# Fitting a nanobody to a putative ester cyclase

The surface this nanobody covers, on a putative ester cyclase from Rhodobacterales, is a short alanine-rich helix with its flanking loops and a few neighbouring residues.

Target sequence: MSKRHLVERWFTAIWENNNAAVLAELLHPSVRESNTLDGMPNPHDDFPVLVEAVHRLIGRFSVDILHHMEDGDWTSTFFVLRSDVHGSEQNVSADGIVMMRFIDNQIAELRSRFDAFTFFEQLGQLPEEAMPACLAGQRLTWA

Starting nanobody: EVQLVESGGGLVQAGGSLRLSCVASGIDAEKHLLAWYRQPPGNERDWVATIYREQISYADSVKGRFTVSRDNAKNTLYLQMNSLEPEDTATYYCWDLNSRIWGQGTLVTVSS

Predicted structure:
Amino acid sequence: MSKRHLVERWFTAIWENNNAAVLAELLHPSVRESNTLDGMPNPHDDFPVLVEAVHRLIGRFSVDILHHMEDGDWTSTFFVLRSDVHGSEQNVSADGIVMMRFIDNQIAELRSRFDAFTFFEQLGQLPEEAMPACLAGQRLTWA
Amino acid sequence: EVQLVESGGGLVQAGGSLRLSCVASGIDAEKHLLAWYRQPPGNERDWVATIYREQISYADSVKGRFTVSRDNAKNTLYLQMNSLEPEDTATYYCWDLNSRIWGQGTLVTVSS
């Protein structure tokens, strides 16, 4: 099974289909995840919780691979998450990059960066003009 | 402290059945992703089955013969193995994804 197919199965099974039971099939038991854009305190322990939270926020979604590169045991995949399918409850589009290292066709290391700022901005969860304000040195506050 | 303790292994003839148990402590088995793996003699550990809440997945080699279940009151994971074949001979391990903890393993030997 190609590394490209394994990445596609990761997005389809784990994320799009919210099927956490597939995790042990795809993950090498020694799997490591670096601290990433996902922002969760325990990202390795929290994949099912994170995926479930995204489904609660936007309903169904698709993940499209835009670019995929391989170097030895590593992949680097540029993807877009879109809520443009039957069962979508919001109108969001945000991209990211995931790098994976494979051992015996299983994911042994995973490192991702997702554009969470755009994601939450599109959901209306950030103040108006938040990015320009931050670039100008202003601190965002909650009212 | 997280611990997983497997039991129920033994010697069985081909075509027979065994039920393995994995007693969890230090975690809530109902909320964790738990899996069975097996390591045949001289080989790598292979994934067998996973349970997370009501979601279950099996390796192709055991579908239809093995059934995983969980007893939440006893905080215990089970693997019912039916129609056993000599190729099922292995040490069987319970694994918790959330804590990354393995059990000590229980040996299953299937004689022809």

All structures and binding outcomes here come from computed models of the complex, not from measurements. Residues are numbered sequentially along each chain, without an antibody numbering scheme. Every substitution is made in the nanobody, and each variant is compared with the current lead, initially the starting design.

1. What happens when Gln55→Leu/Asn98→Tyr replaces amides in CDR2 and CDR3 with more hydrophobic side chains? The variant is predicted to bind worse. In the current lead, Gln55 hydrogen-bonds to the backbone of target Asn18 and Ala20, and Asn98 to that of target Asp45. Losing these bonds is a plausible cost, but the variant cannot be placed reliably, and neither substitution can be singled out.

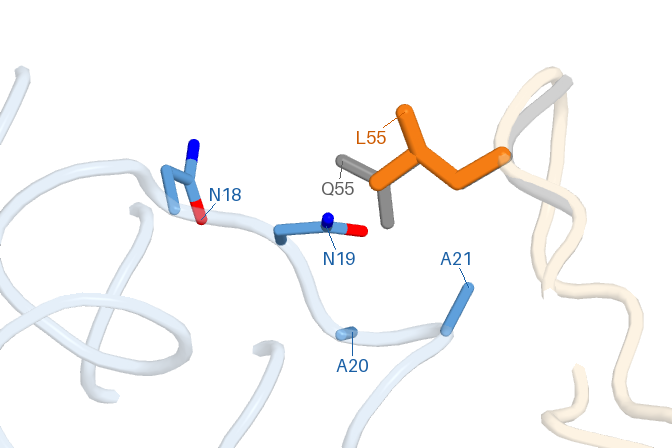
Gln55→Leu is shown with the old side chain in gray, the new one in orange, and target Asn18, Asn19, Ala20 and Ala21 in blue. Here and below, any dashes link polar atoms that lie close in one sampled model; the text counts only contacts that most of the models share.

2. How does CDR3 respond to Trp95→Met/Leu97→Ile? The modelled interface deteriorates. The binder's Trp95 rests on target Pro29, and its Leu97 on target Leu23. The new contacts are uncertain, although an aromatic ring offers proline a flat face that methionine lacks.

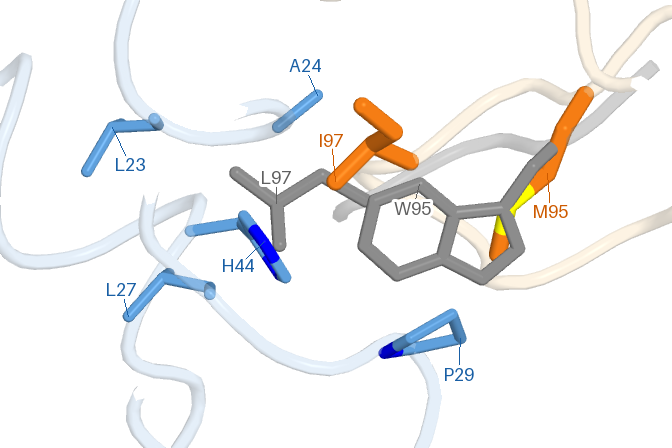
Trp95→Met/Leu97→Ile appears with target Leu23, Ala24, Leu27, Pro29 and His44.

3. What does Leu33→Phe do in CDR1? It is predicted to destabilize the complex. Leu33 lies against Ala20 and Leu23 of the target helix. No dependable arrangement emerges with phenylalanine, whose rigid ring may be too bulky here.

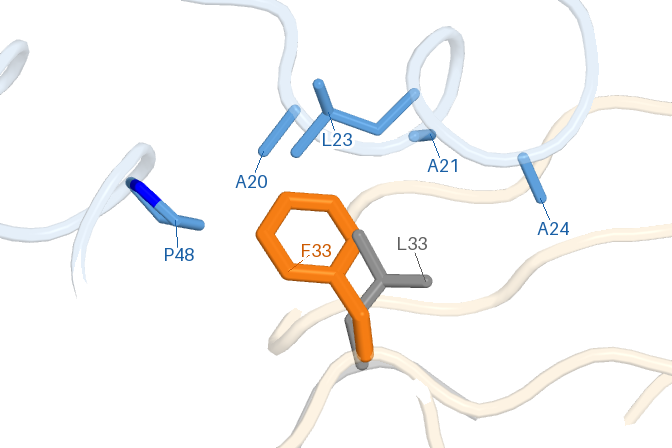
Leu33→Phe is overlaid on the earlier pose beside target Ala20, Leu23 and Pro48.

4. Does Ile56→Pro matter, at a CDR2 position that only grazes target Ala21? Yes, it is predicted to be damaging. So faint a contact does not explain this, and the variant's placement is unresolved. Proline restricts the backbone and removes its amide hydrogen, which might disturb the loop.

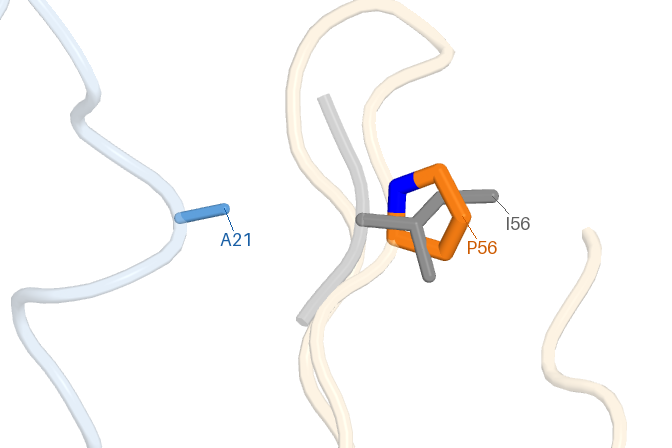
Ile56→Pro is laid onto the earlier pose near target Ala21.

5. What about Gln55→Ile on its own? Predicted binding is worse. Glutamine packs against target Asn19 while bonding to the backbone on either side. The model leaves isoleucine's position in doubt, but a hydrocarbon side chain cannot make those bonds, which suggests that they matter.

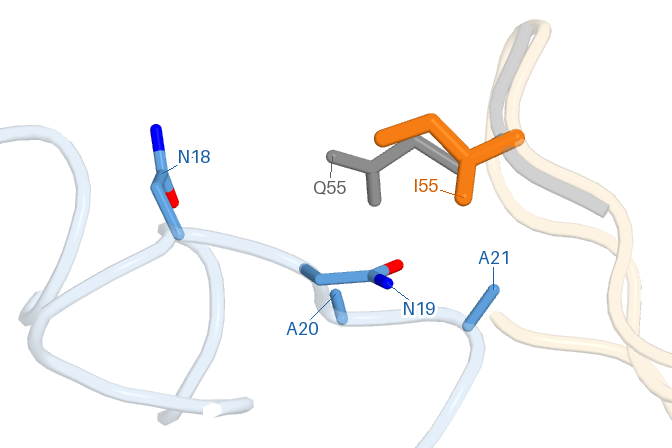
Gln55→Ile is superimposed on the earlier pose with target Asn18 through Ala21.

6. How does Leu33→Ile/Leu97→Phe fare, changing both leucines that meet target Leu23? It is predicted to destabilize the complex. Without a trustworthy binding geometry, this pair cannot tell us whether the shifted branch or the added ring is responsible.

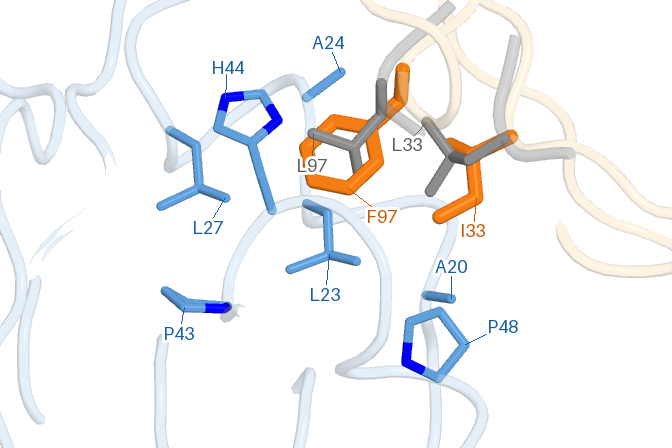
Leu33→Ile/Leu97→Phe is drawn with target Ala20, Leu23, Ala24 and His44.

7. What follows from Leu33→Gln/Thr50→Trp? The modelled interface deteriorates. Thr50, in CDR2, sits against target Ala21 and Ala24. The variant finds no convincing fit, perhaps because tryptophan crowds the helix or because polar glutamine suits the nonpolar patch poorly.

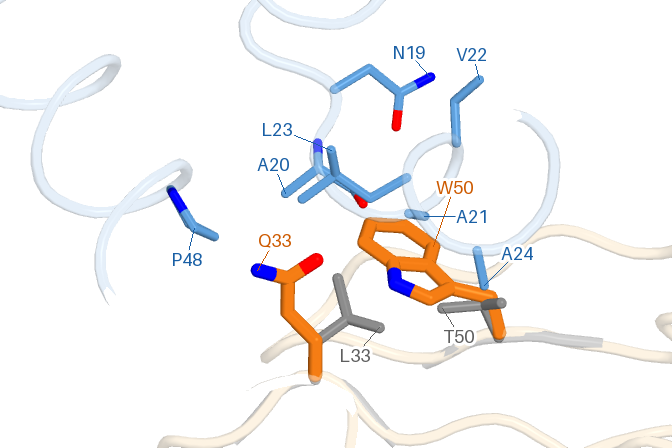
Leu33→Gln/Thr50→Trp is overlaid on the earlier pose with target Asn19 through Ala24.

8. And if the same positions receive Leu33→Ile/Thr50→Ala? This variant is predicted to bind far better and becomes the current lead. Ile33 keeps the contact with target Leu23, and Ala50 the one with target Ala21. Both touch less than their predecessors, but other binder residues gain: Tyr52 reaches target Ala21, Ser57 hydrogen-bonds to target Glu25, and Leu97 meets target Ala24. The pair may let the helix settle more snugly, though neither substitution can take the credit alone.

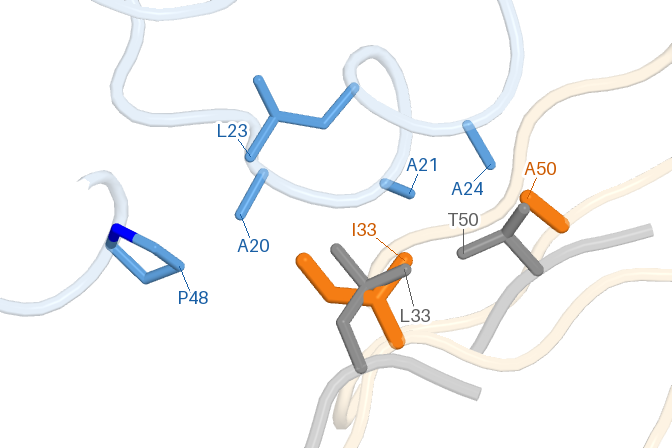
Leu33→Ile/Thr50→Ala is shown against target Ala20, Ala21, Leu23 and Ala24.

9. Does Arg53→Lys, which keeps the positive charge in CDR2, make a difference? It is predicted to be tolerated, with essentially no change, and the current lead stays. Arginine forms a salt bridge with target Glu52, which lysine hardly reaches. That bridge therefore seems to contribute little.

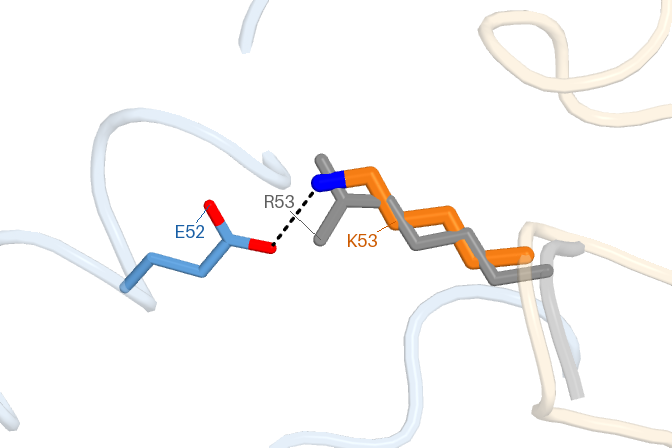
Arg53→Lys appears with target Glu52.

10. What does reversing a CDR3 charge with Arg100→Glu do? It is predicted to be severely damaging. Arg100 lies against target Val31 and hydrogen-bonds to its backbone and to target His44. Glutamate's contacts cannot be established, but it is shorter and cannot donate hydrogen bonds when charged, so it probably forfeits this attachment.

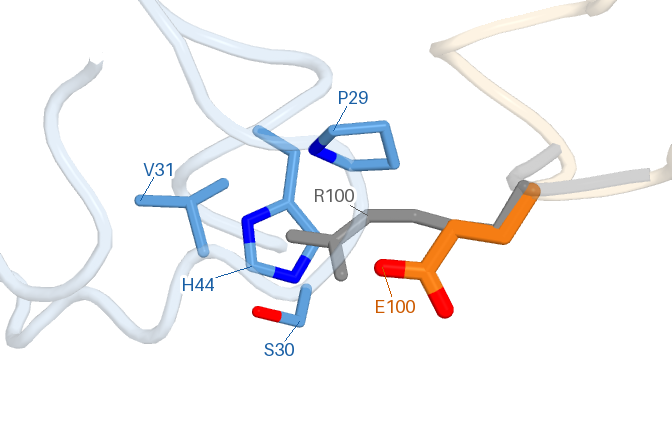
Arg100→Glu is laid onto the earlier pose near target Pro29, Ser30, Val31 and His44.

11. How does CDR2 take Ile51→Val/Ser57→Tyr? The modelled interface deteriorates sharply. Ile51 merely brushes target Ala21, whereas Ser57 bonds to target Glu25. A large ring in serine's place might clash with the helix, but the geometry is uncertain and valine could contribute too.

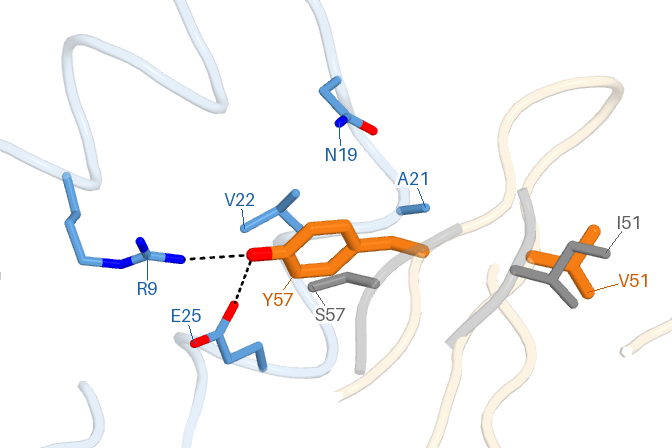
Ile51→Val/Ser57→Tyr is drawn with target Arg9, Ala21, Val22 and Glu25.

12. What if Gln55→Asn keeps the amide on a side chain one carbon shorter? The variant is predicted to bind worse. Asn55 still touches target Asn19, but loses the bonds that glutamine now makes to the backbone of target Asn18, Ala20 and Ala21. Reach appears to matter as well as polarity.

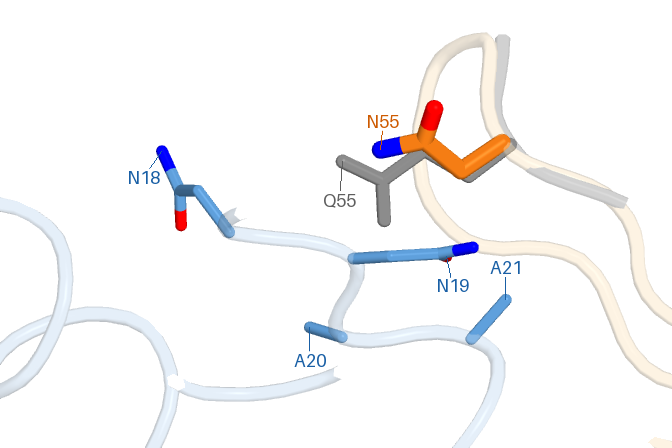
Gln55→Asn is shown beside target Asn18 through Ala21.

13. What comes of the combination Arg53→Lys/Ile56→Val? It is predicted to be advantageous, and both substitutions enter the current lead. Lys53 has no persistent target contact, and Val56 only skims target Asn19 and Ala21. Since lysine alone was neutral, valine or the pairing is the likely source of the gain, which the contacts do not explain.

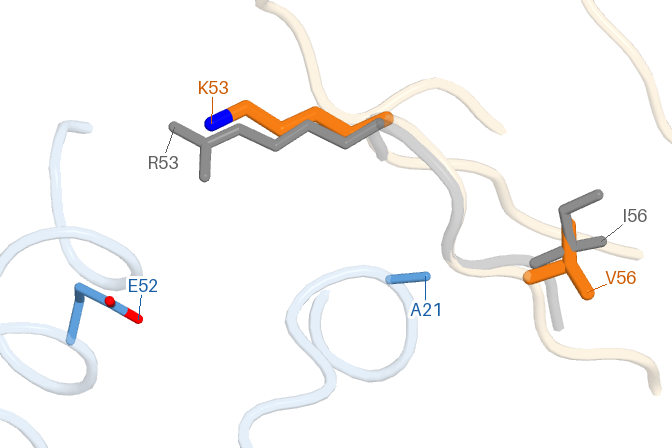
Arg53→Lys/Ile56→Val appears with target Ala21 and Glu52.

14. How does a more hydrophobic CDR3, with Leu97→Phe/Arg100→Ile, perform? It is predicted to destabilize the complex greatly. In the current lead, Leu97 nestles against target Leu23, Ala24 and His44, while Arg100 bonds to target Val31 and His44. No reliable docking results. Isoleucine cannot replace those bonds and phenylalanine may fit poorly, in keeping with variants 10 and 6, but their shares are unknown.

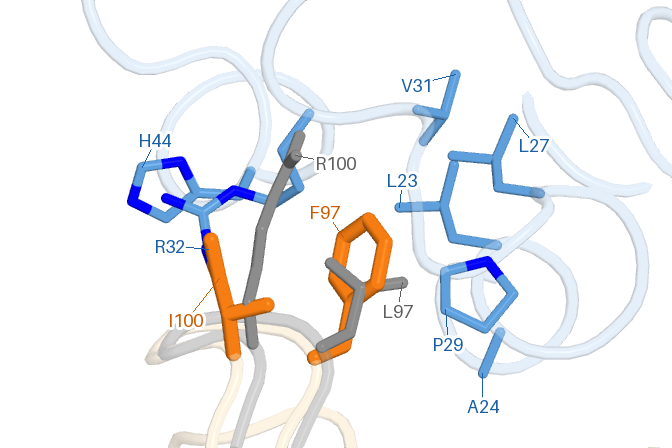
Leu97→Phe/Arg100→Ile is drawn with target Leu23, Ala24, Val31 and His44.

15. What is the effect of removing a hydroxyl through Ser57→Ala? Predicted binding worsens. Ala57 packs against target Ala21 and Val22, but the bond to target Glu25 disappears, as does that from binder Gln55 to the backbone of target Ala21. The new packing apparently does not repay the loss.

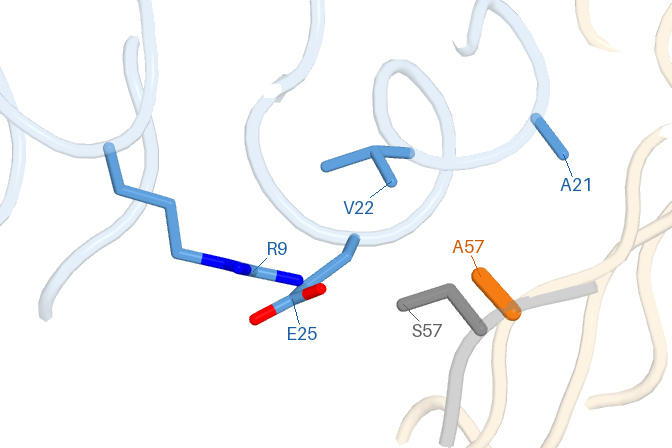
Ser57→Ala is shown with target Arg9, Ala21, Val22 and Glu25.

16. What happens when Val56→Phe puts a ring at the edge of the interface? The modelled interface improves, and the variant becomes the current lead. Where valine made only glancing contact, Phe56 forms a backbone hydrogen bond to target Asn19, and binder Ser57 gains packing with target Val22. Meanwhile, binder Gln55 loses its bond to target Ala21, and binder Leu97 its packing with target Ala24 and His44. Because the new bond does not involve the ring, phenylalanine may act by adjusting how the loop sits.

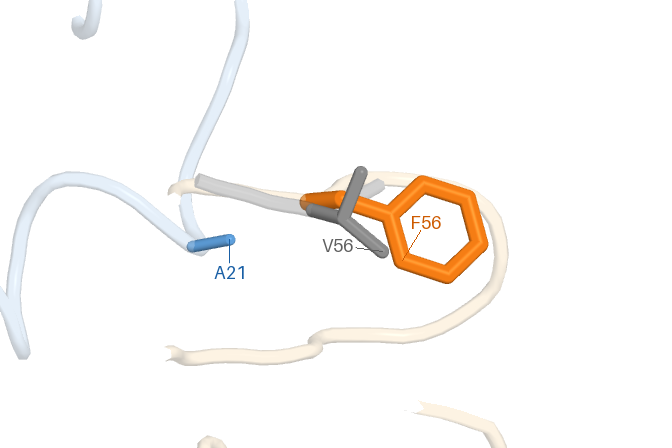
Val56→Phe appears near target Ala21.

The best design overall carries Leu33→Ile/Thr50→Ala/Arg53→Lys/Ile56→Phe. It is predicted to bind far better than the start, and its interface is modelled with confidence.

Final nanobody: EVQLVESGGGLVQAGGSLRLSCVASGIDAEKHILAWYRQPPGNERDWVAAIYKEQFSYADSVKGRFTVSRDNAKNTLYLQMNSLEPEDTATYYCWDLNSRIWGQGTLVTVSS

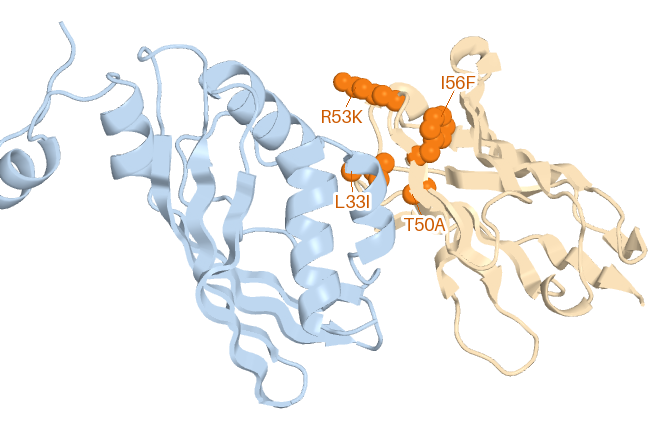
The whole final complex shows the target in pale blue and the binder in pale orange, with side chains that differ from the start as orange spheres.

What, then, does this target want from a binder? Against its helix, the predictions favor compact nonpolar side chains: Ile33 together with Ala50, and Leu97 on target Leu23. The binder's Trp47 and Tyr52 also cover the helix, while its Tyr37, Trp95 and Trp102 gather around target Pro29. Of these aromatics only Trp95 was varied, and never alone.

Around that core, the predictions favor hydrogen bonds from side chains of suitable length: Gln55 to the backbone of target Asn18 and Ala20, Ser57 to target Glu25, and Arg100 to the backbone of target Val31. Phenylalanine is the preferred residue among those tried at binder position 56, and the salt bridge from position 53 appears dispensable.

In the binder, the predictions argue against phenylalanine at 33, a shorter or nonpolar side chain at 55, proline at 56, loss of the hydroxyl at 57 and charge reversal at 100. Large rings at 50, 57 and 97 also look unfavorable, although that evidence comes only from paired substitutions.